Student: Which surface of the target, a clan AA aspartic protease from Eubacteriales, does this nanobody cover?

Tutor: A short acidic helix, the loop after it, and neighboring strands bearing aromatic side chains. None of these binders has been made or assayed; structures and outcomes alike are computed.

Student: The target sequence is: MRIEHRDGLLFTSIKITYKGNSKIINDVVIDTGAATSIIAYDAVEDMGIHVEAGDRIMEYCSADGKKYNGFIKKLNEIKIGSQSINDIEIDFGTIDNSGQIKASIGLDILTKVGAVIDLKNFDFIVN

The starting binder is: QVQLQESGGGLVQAGGSLRLSCAASGNIKSIYYMGWYRQAPGKEREFVAAISRSGYTTYADSVKGRFTISRDNAKNTVYLQMNSLKPEDTAVYYCASILYNYWGQGTQVTVSS

Predicted starting complex, target first:
């Protein structure tokens, strides 16, 4: 699948499914420097992904050194190219960058799908 | 950073009403997703209600239909209207910036039987 190189970042798209509702999220950064993946709350607010009683809250430190909270939801599916991961917990929170980034896919997902990033051809290969 | 200041707590008889306010100052993005939590003596802090930037609201089952969360974005203020109060609603109520790790100092609500 194709990587878009713009603004010094590598962008792709994912499809997520939550409680029977699916959405394609564009402007997803491939971030080999992140241990965990995060989806911007603003990108999925319309899917009914909100904080509810009993949700686990996780504190994390972003690249700017600030501490944030993310809440965790279990997605029915996250699809990246031809690969799908079912019943996966994903952090939902803030990506503080003027709204240009809707999600960051980190090593937790990249290693699980066996991602290959081809920077010569700007291809994202999952097997 | 962000300061959150609660007000409006107090003593009220069962069946009564109170309106809590939370004034926020600081980074505008930190107030995009706001909520109320409460903590009774000897219990863990529990979720009460949350409101998104766009006005979408969620409630704990124990308060649904009795409590209403709202916001005034021009004043950076979040409100919790608490109606039909019960003794089990007695707690310290905390305003929170849910997606940032900021909490108010809390305001005491006491509901007498």
């Amino acid at each position: 699948m194709r990587i878009e190189h713009r603004d010094g970042l590598l962008f792709t798209s994912i499809k997520i499914t939550y409680k029977g509702n699916s959405k394609i999220i564009n402007d997803v950064v491939i971030d080999t420097g992140a241990a965990t993946s995060i989806i911007a709350y603003d990108a999925v607010e319309d899917m009914g992904i909100h904080v509810e009683a009993g949700d686990r809250i996780m504190e994390y430190c972003s690249a700017d050194g600030k501490k944030y909270n993310g809440f965790i939801k279990k997605l029915n599916e996250i699809k990246i190219g031809s690969q799908s991961i079912n019943d996966i917990e994903i952090d939902f929170g803030t990506i503080d960058n003027s709204g240009q980034i809707k999600a960051s896919i980190g090593l937790d997902i990249l290693t699980k799908v066996g991602a290959v990033i081809d920077l010569k051809n700007f291809d994202f290969i999952v097997n | 950073q962000v300061q959150l200041q609660e007000s409006g707590g107090g003593l009220v008889q069962a069946g009564g009403s109170l309106r809590l306010s939370c004034a926020a100052s600081g980074n505008i993005k930190s107030i995009y997703y706001m909520g109320w939590y409460r903590q009774a003596p000897g219990k863990e802090r529990e979720f009460v209600a949350a409101i998104s930037r766009s006005g979408y609201t969620t409630y704990a089952d124990s308060v649904k239909g009795r409590f209403t969360i709202s916001r005034d974005n021009a004043k950076n203020t979040v409100y919790l209207q608490m109606n039909s109060l019960k003794p089990e609603d007695t707690a310290v109520y905390y305003c929170a910036s849910i997606l940032y790790n900021y909490w108010g100092q809390g305001t005491q609500v006491t509901v007498s039987s």

Numbering is sequential along each chain, with no antibody scheme. Each design modifies the best design so far.

Take Thr58Val/Asn101Lys. Thr58, in CDR2, touches target His50 and hydrogen-bonds to Val51's backbone; Asn101, in CDR3, bonds to target Glu59 and meets Asn69. Is the pair expected to enhance or reduce affinity?

Tutor: Expected to reduce it greatly, with no reliable binding position emerging. Valine lacks threonine's hydroxyl, a possible cause, though lysine may contribute.

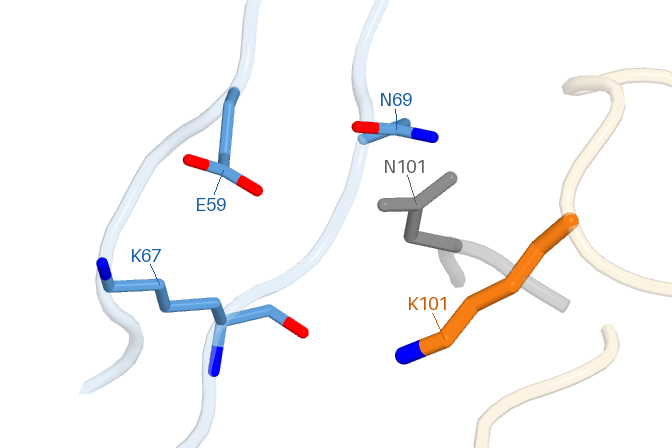
Asn101Lys near target Glu59, Lys67 and Asn69, with the old side chain gray, the new orange and target residues blue. These views use one predicted model apiece and draw its polar contacts as dashes; a bond that most other predictions lack is treated as absent in the text.

Student: Tyr56 rests against target His50, and Ser97 grazes Asn69. With Tyr56Lys/Ser97Tyr, does the binder hold on differently?

Tutor: Yes, its predicted hold is far weaker, and its placement uncertain. Losing one ring or crowding in another could be responsible.

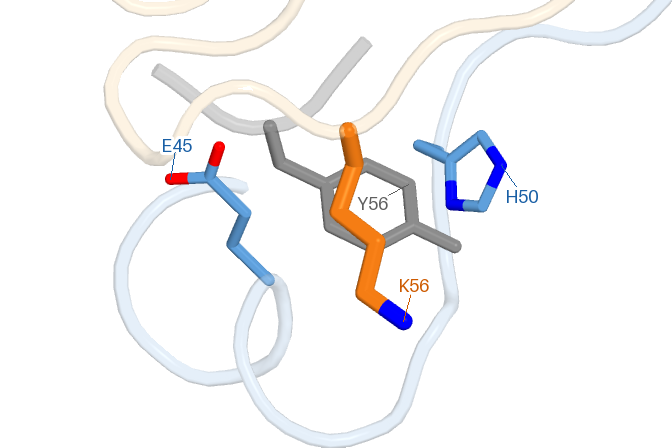
Tyr56Lys beside target Glu45 and His50.

Student: Tyr32, in CDR1, has no steady contact. Leu99 lies against target Tyr41 and Phe71 and pairs backbones with Asn69. Would Tyr32Asp/Leu99Gly keep, gain or lose binding?

Tutor: Likely gain, making this the best design so far. Asp32 touches target Tyr41 and hydrogen-bonds to it and Thr94, while Gly99 makes only glancing contacts. Binder Ala50 now meets target Val51, and Arg53 forms a salt bridge with Asp42. These additions may outweigh the lost leucine.

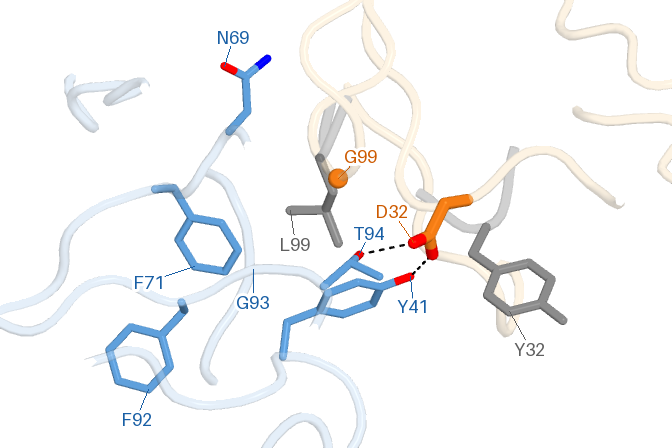
Leu99Gly and Tyr32Asp near target Tyr41, Phe71 and Thr94.

Student: Ser54 hydrogen-bonds to target Glu45, and Thr58 still engages His50 and Val51. Does Ser54Arg/Thr58Ser enhance or reduce affinity?

Tutor: Neither, by prediction, so it is set aside. Arg54 forms salt bridges with target Asp42 and Glu45; Ser58 keeps the Val51 bond but leaves His50. Exposed salt bridges often yield little, since water competes for the charges.

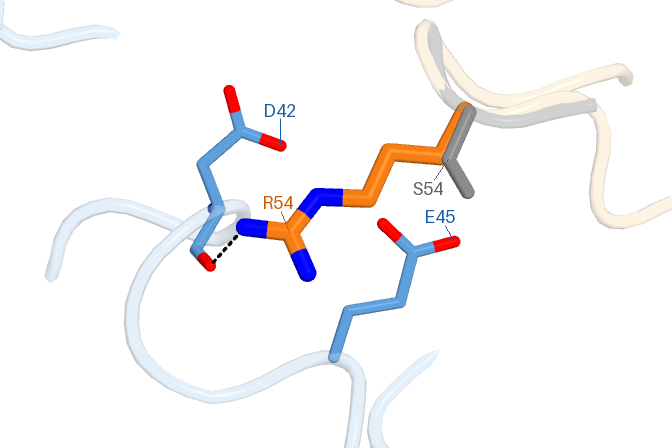
Ser54Arg facing target Asp42 and Glu45.

Student: Ile98 touches target Val51, and Gly99 skims Tyr68, Asn69 and Thr94. Does Ile98Asn/Gly99Gln alter the hold?

Tutor: Yes, the modelled hold drops sharply, without a dependable arrangement. Two polar amides probably suit this greasy patch poorly.

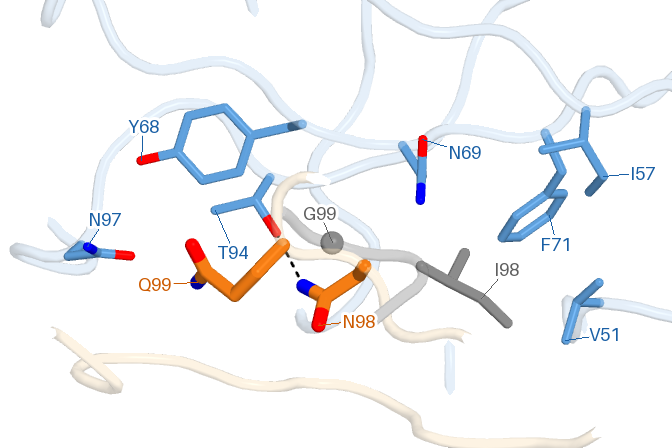
Ile98Asn and Gly99Gln near target Val51, Asn69 and Phe71.

Student: How does binding fare with Arg53Tyr/Ile98Pro, given Arg53's bridge to target Asp42 and Ile98's contact with Val51?

Tutor: A heavy loss is likely, and no clear pose emerges. Tyrosine removes the charge and proline constrains the backbone; either might matter.

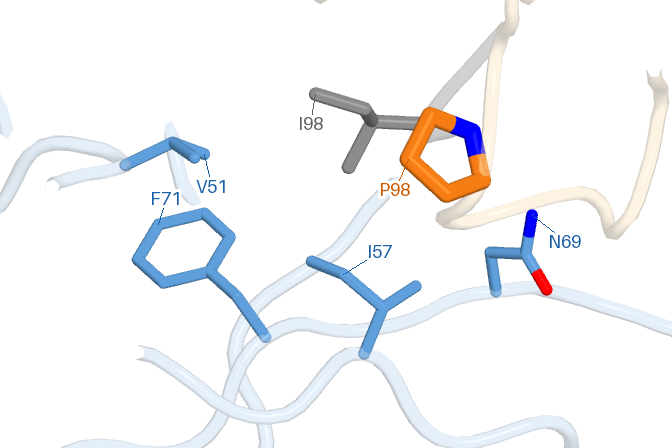
Ile98Pro, laid onto the earlier design's pose, near target Val51 and Phe71.

Student: Tyr33 nestles against target Tyr41, Val51 and Phe71 and hydrogen-bonds to Val51's backbone. Ile98 also meets Val51. Is Tyr33His/Ile98Leu enhancing or reducing?

Tutor: Expected to be strongly reducing, with placement unresolved. Histidine may be too short for tyrosine's bond, though leucine's different branching could also hurt.

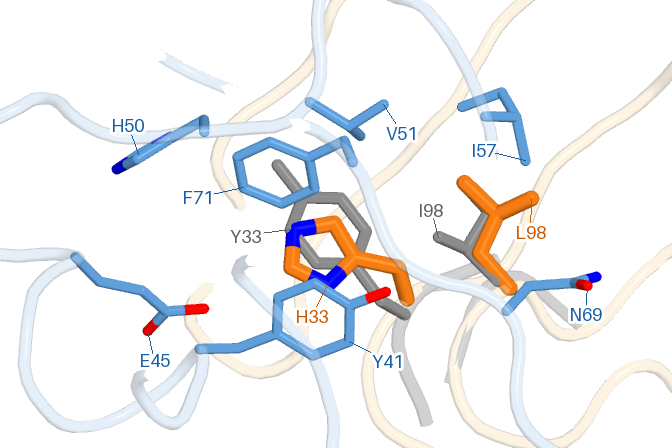
Ile98Leu and Tyr33His near target Tyr41, Val51 and Phe71.

Student: Tyr33Phe/Tyr56Phe removes the hydroxyls from the rings beside target Val51 and His50, respectively. Any difference in hold?

Tutor: Yes, it is predicted to be much weaker, with no trustworthy pose. I suspect Tyr33's lost hydrogen bond, but both residues change together.

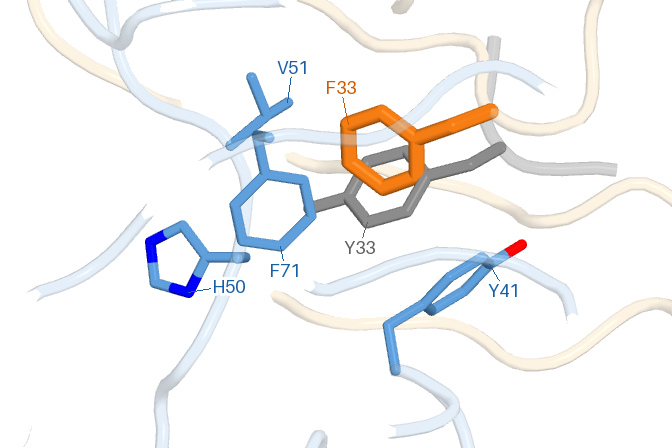
Tyr33Phe among target Tyr41, His50, Val51 and Phe71.

Student: What about binding with Tyr33Asn/Asn101Tyr/Tyr102His? Tyr33 bonds to target Val51, Asn101 engages Glu59 and Asn69, and Tyr102 brushes Asn69.

Tutor: Likely a large loss, again without a settled position. Removing Tyr33's ring is a plausible cause among three.

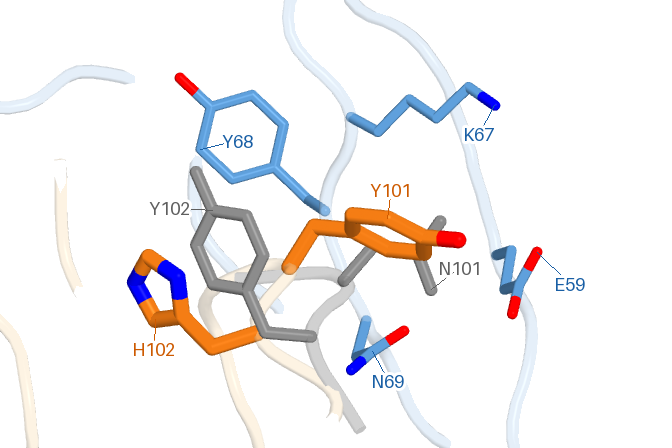
Asn101Tyr and Tyr102His near target Glu59 and Asn69.

Student: Ser54 bonds to target Glu45, Thr58 engages His50 and Val51, and Gly99 only skims the surface. Does Ser54Arg/Thr58Ser/Gly99Leu raise or lower affinity?

Tutor: It is expected to raise it, becoming the best design so far. Leu99 fits against target Tyr41, Phe71 and Gly93 and pairs backbones with Asn69, which Ile98 also bonds to. Arg54 touches Glu45 and Ser58 keeps the Val51 bond, though Asp32 loses Thr94. The first two replacements were neutral together, so leucine's hydrophobic fit probably drives the gain. That also points to Asp32 for the earlier improvement.

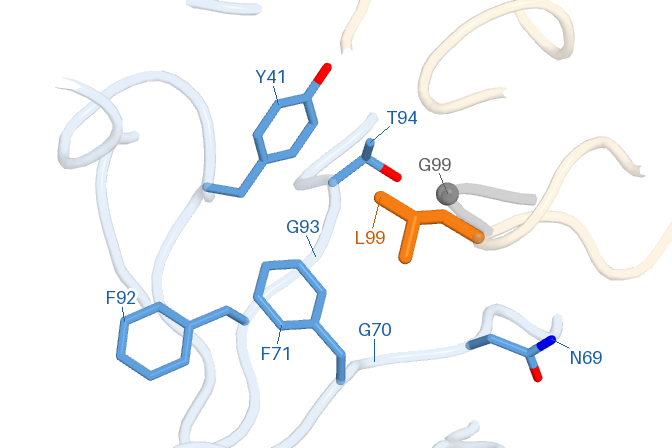
Gly99Leu near target Tyr41, Asn69, Phe71 and Gly93.

Student: Arg53 bridges to target Asp42, and Leu99 fills that aromatic patch. Does Arg53Lys/Leu99Asn change the hold?

Tutor: Yes, the computed hold weakens. Lys53 loses the bridge and just grazes target Tyr41; Asn99 retains only the Asn69 backbone bond. Charge alone and backbone pairing alone seem poor substitutes.

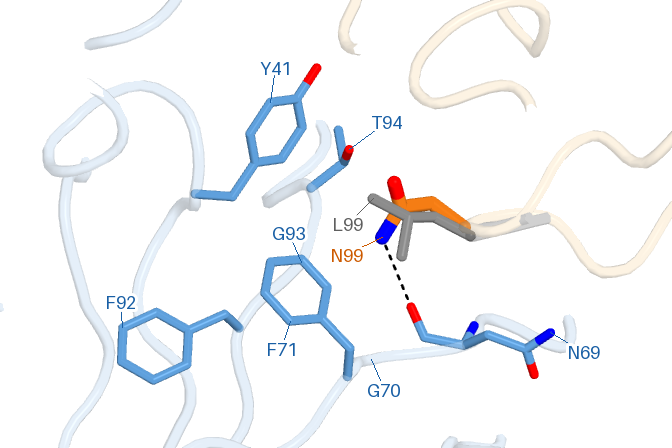
Leu99Asn near target Tyr41, Asn69 and Phe71.

Student: Ser30 has no steady contact, and Asn101 now rests only on target Asn69. Would Ser30Glu/Asn101Gly keep, gain or lose binding?

Tutor: Likely gain, and it becomes the best design so far. Glu30 has no steady partner either, and Gly101 hardly reaches Asn69, so the contacts don't explain it.

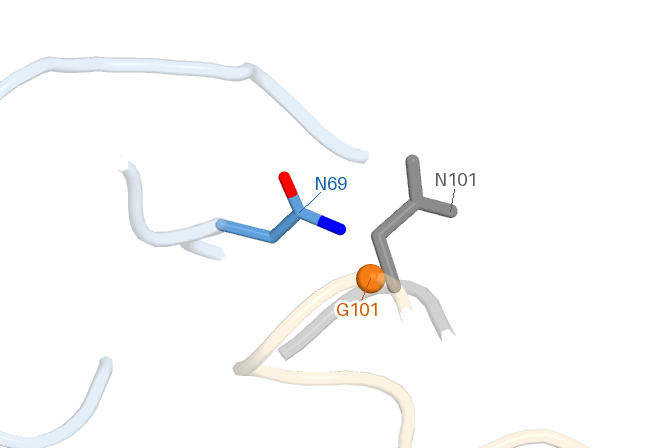
Asn101Gly beside target Asn69.

Student: Ser58 bonds to target Val51 and touches Glu52; Leu99 meets Tyr41, Phe71 and Gly93. Is Ser58Ile/Leu99Phe enhancing or reducing?

Tutor: Expected to be greatly reducing. Phe99 touches more of the target, but Ile58 cannot hydrogen-bond to Val51, and Tyr33 loses its bond there too. The added bulk may disturb both polar anchors.

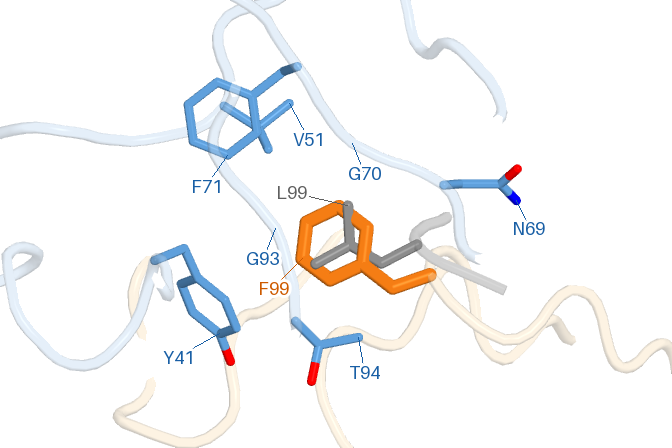
Leu99Phe near target Tyr41, Gly70 and Phe71.

Student: Tyr56 lies against target Glu45 and His50. Tyr100 touches Tyr68 and hydrogen-bonds to Thr94. Does Tyr56Leu/Tyr100Ser hold differently?

Tutor: Yes, far more weakly in the prediction. Leu56 keeps both neighbors, but Ser100 loses its partners, and Tyr33's bond moves from target Val51 to Glu45. Losing Tyr100's ring looks the likelier cause.

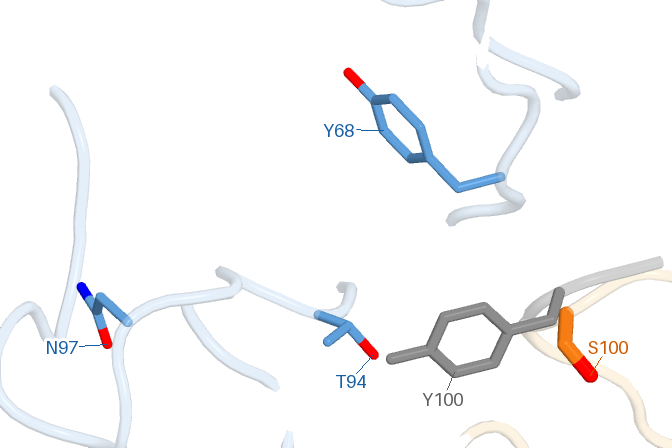
Tyr100Ser near target Tyr68 and Thr94.

Student: Binder Ala50 touches target Val51, and Tyr56 meets Glu45 and His50. What happens to binding with Ala50Val/Tyr56Phe?

Tutor: It likely stays about the same, and the pair is not adopted. Binder Val50 still touches target Val51, Phe56 meets His50 and Glu52, and Tyr33 again bonds to Glu45 instead of Val51. Tyr56's hydroxyl seems dispensable, which casts more suspicion on Tyr33Phe earlier.

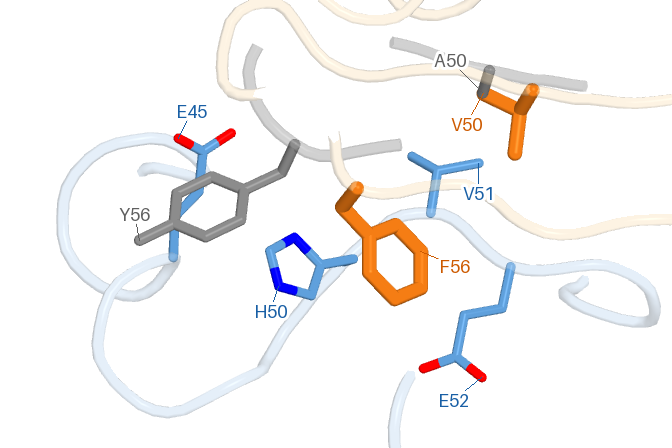
Tyr56Phe and Ala50Val near target His50, Val51 and Glu52.

Student: Leu99 occupies the target's aromatic patch, and Gly101 skims Asn69. Does Leu99Tyr/Gly101Leu enhance or reduce affinity?

Tutor: A large reduction is expected. Tyr99 keeps target Tyr41 and Phe71, and Leu101 reaches Glu59, Lys67, Tyr68 and Asn69, but the binder shifts and Tyr33 leaves Val51. The larger side chains may lever it out of place.

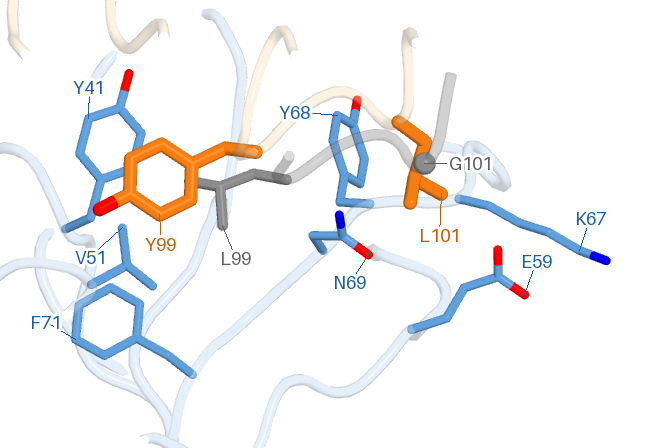
Leu99Tyr and Gly101Leu near target Tyr41, Lys67, Asn69 and Phe71.

Student: Ser52 touches target Tyr41 and bonds to Glu45; Ser58 bonds to Val51's backbone. Does Ser52Gly/Ser58Ala affect the hold?

Tutor: Yes, the predicted hold is much poorer. Gly52 scarcely reaches its former partners, and Ala58 merely touches target His50. Losing both hydroxyl bonds is the probable reason.

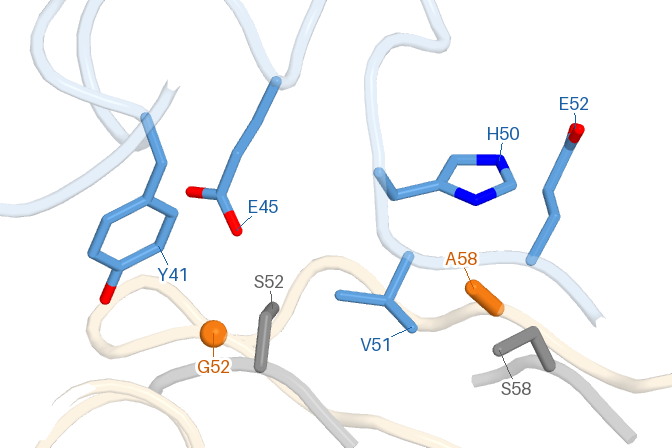
Ser58Ala and Ser52Gly near target Glu45, His50 and Val51.

Student: Tyr33 and Ser58 both hydrogen-bond to target Val51's backbone. Would Tyr33Phe/Ser58Ile keep, gain or lose binding?

Tutor: Likely lose a great deal, with no credible pose. Neither new side chain can hydrogen-bond, which may leave that backbone unsatisfied.

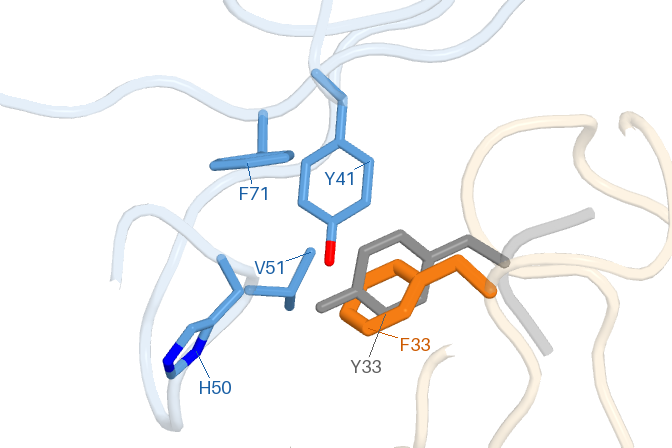
Tyr33Phe near target Tyr41 and Val51.

Student: Is Tyr33Lys/Ser58Asn, at those same two partners of target Val51, enhancing or reducing?

Tutor: Expected to be sharply reducing, with placement undetermined. Both can donate hydrogen bonds, so reach and shape probably matter too.

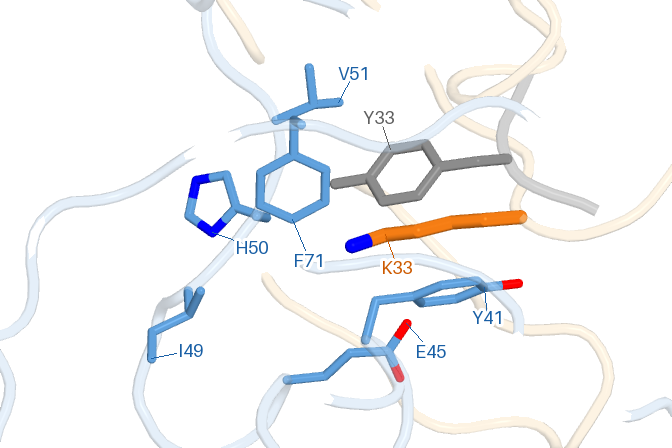
Tyr33Lys near target Tyr41, Glu45 and Val51.

Student: Which design is best overall?

Tutor: The one carrying Ser30Glu/Tyr32Asp/Ser54Arg/Thr58Ser/Asn101Gly, predicted to bind far better than the start, with a confidently modelled interface.

Its sequence is: QVQLQESGGGLVQAGGSLRLSCAASGNIKEIDYMGWYRQAPGKEREFVAAISRRGYTSYADSVKGRFTISRDNAKNTVYLQMNSLKPEDTAVYYCASILYGYWGQGTQVTVSS

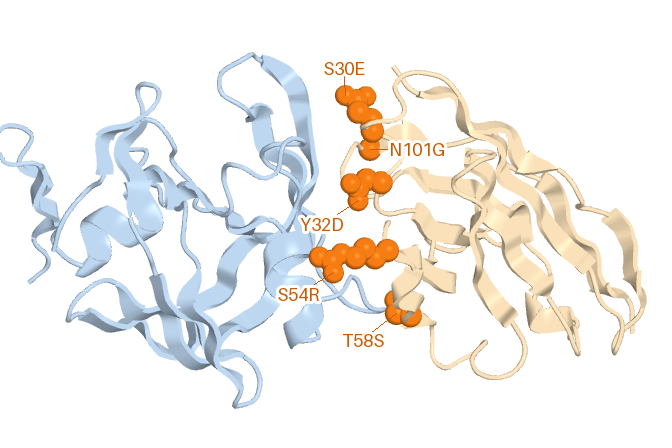
The final complex, with the target pale blue, the binder pale orange and side chains that differ from the start as orange spheres.

Student: What does this target want from a binder?

Tutor: The predictions favor Tyr33 and a small hydroxyl side chain at binder position 58, both bonding to target Val51's backbone. They favor leucine at 99 against target Tyr41 and Phe71, with Ile98 and Leu99 making backbone bonds to Asn69, and Tyr100 beside Tyr68 and Thr94. Along the target's helix, they favor Asp32 bonding to Tyr41, Ser52 to Glu45, and Arg53 bridging to Asp42. Binder position 56 appears to accept either tyrosine or phenylalanine, and arginine at 54 seems optional.

They disfavor replacing Tyr33, removing the serine hydroxyls, putting polar or aromatic residues at 99, and adding bulk at 101. Since these replacements came in groups, each individual preference remains an inference.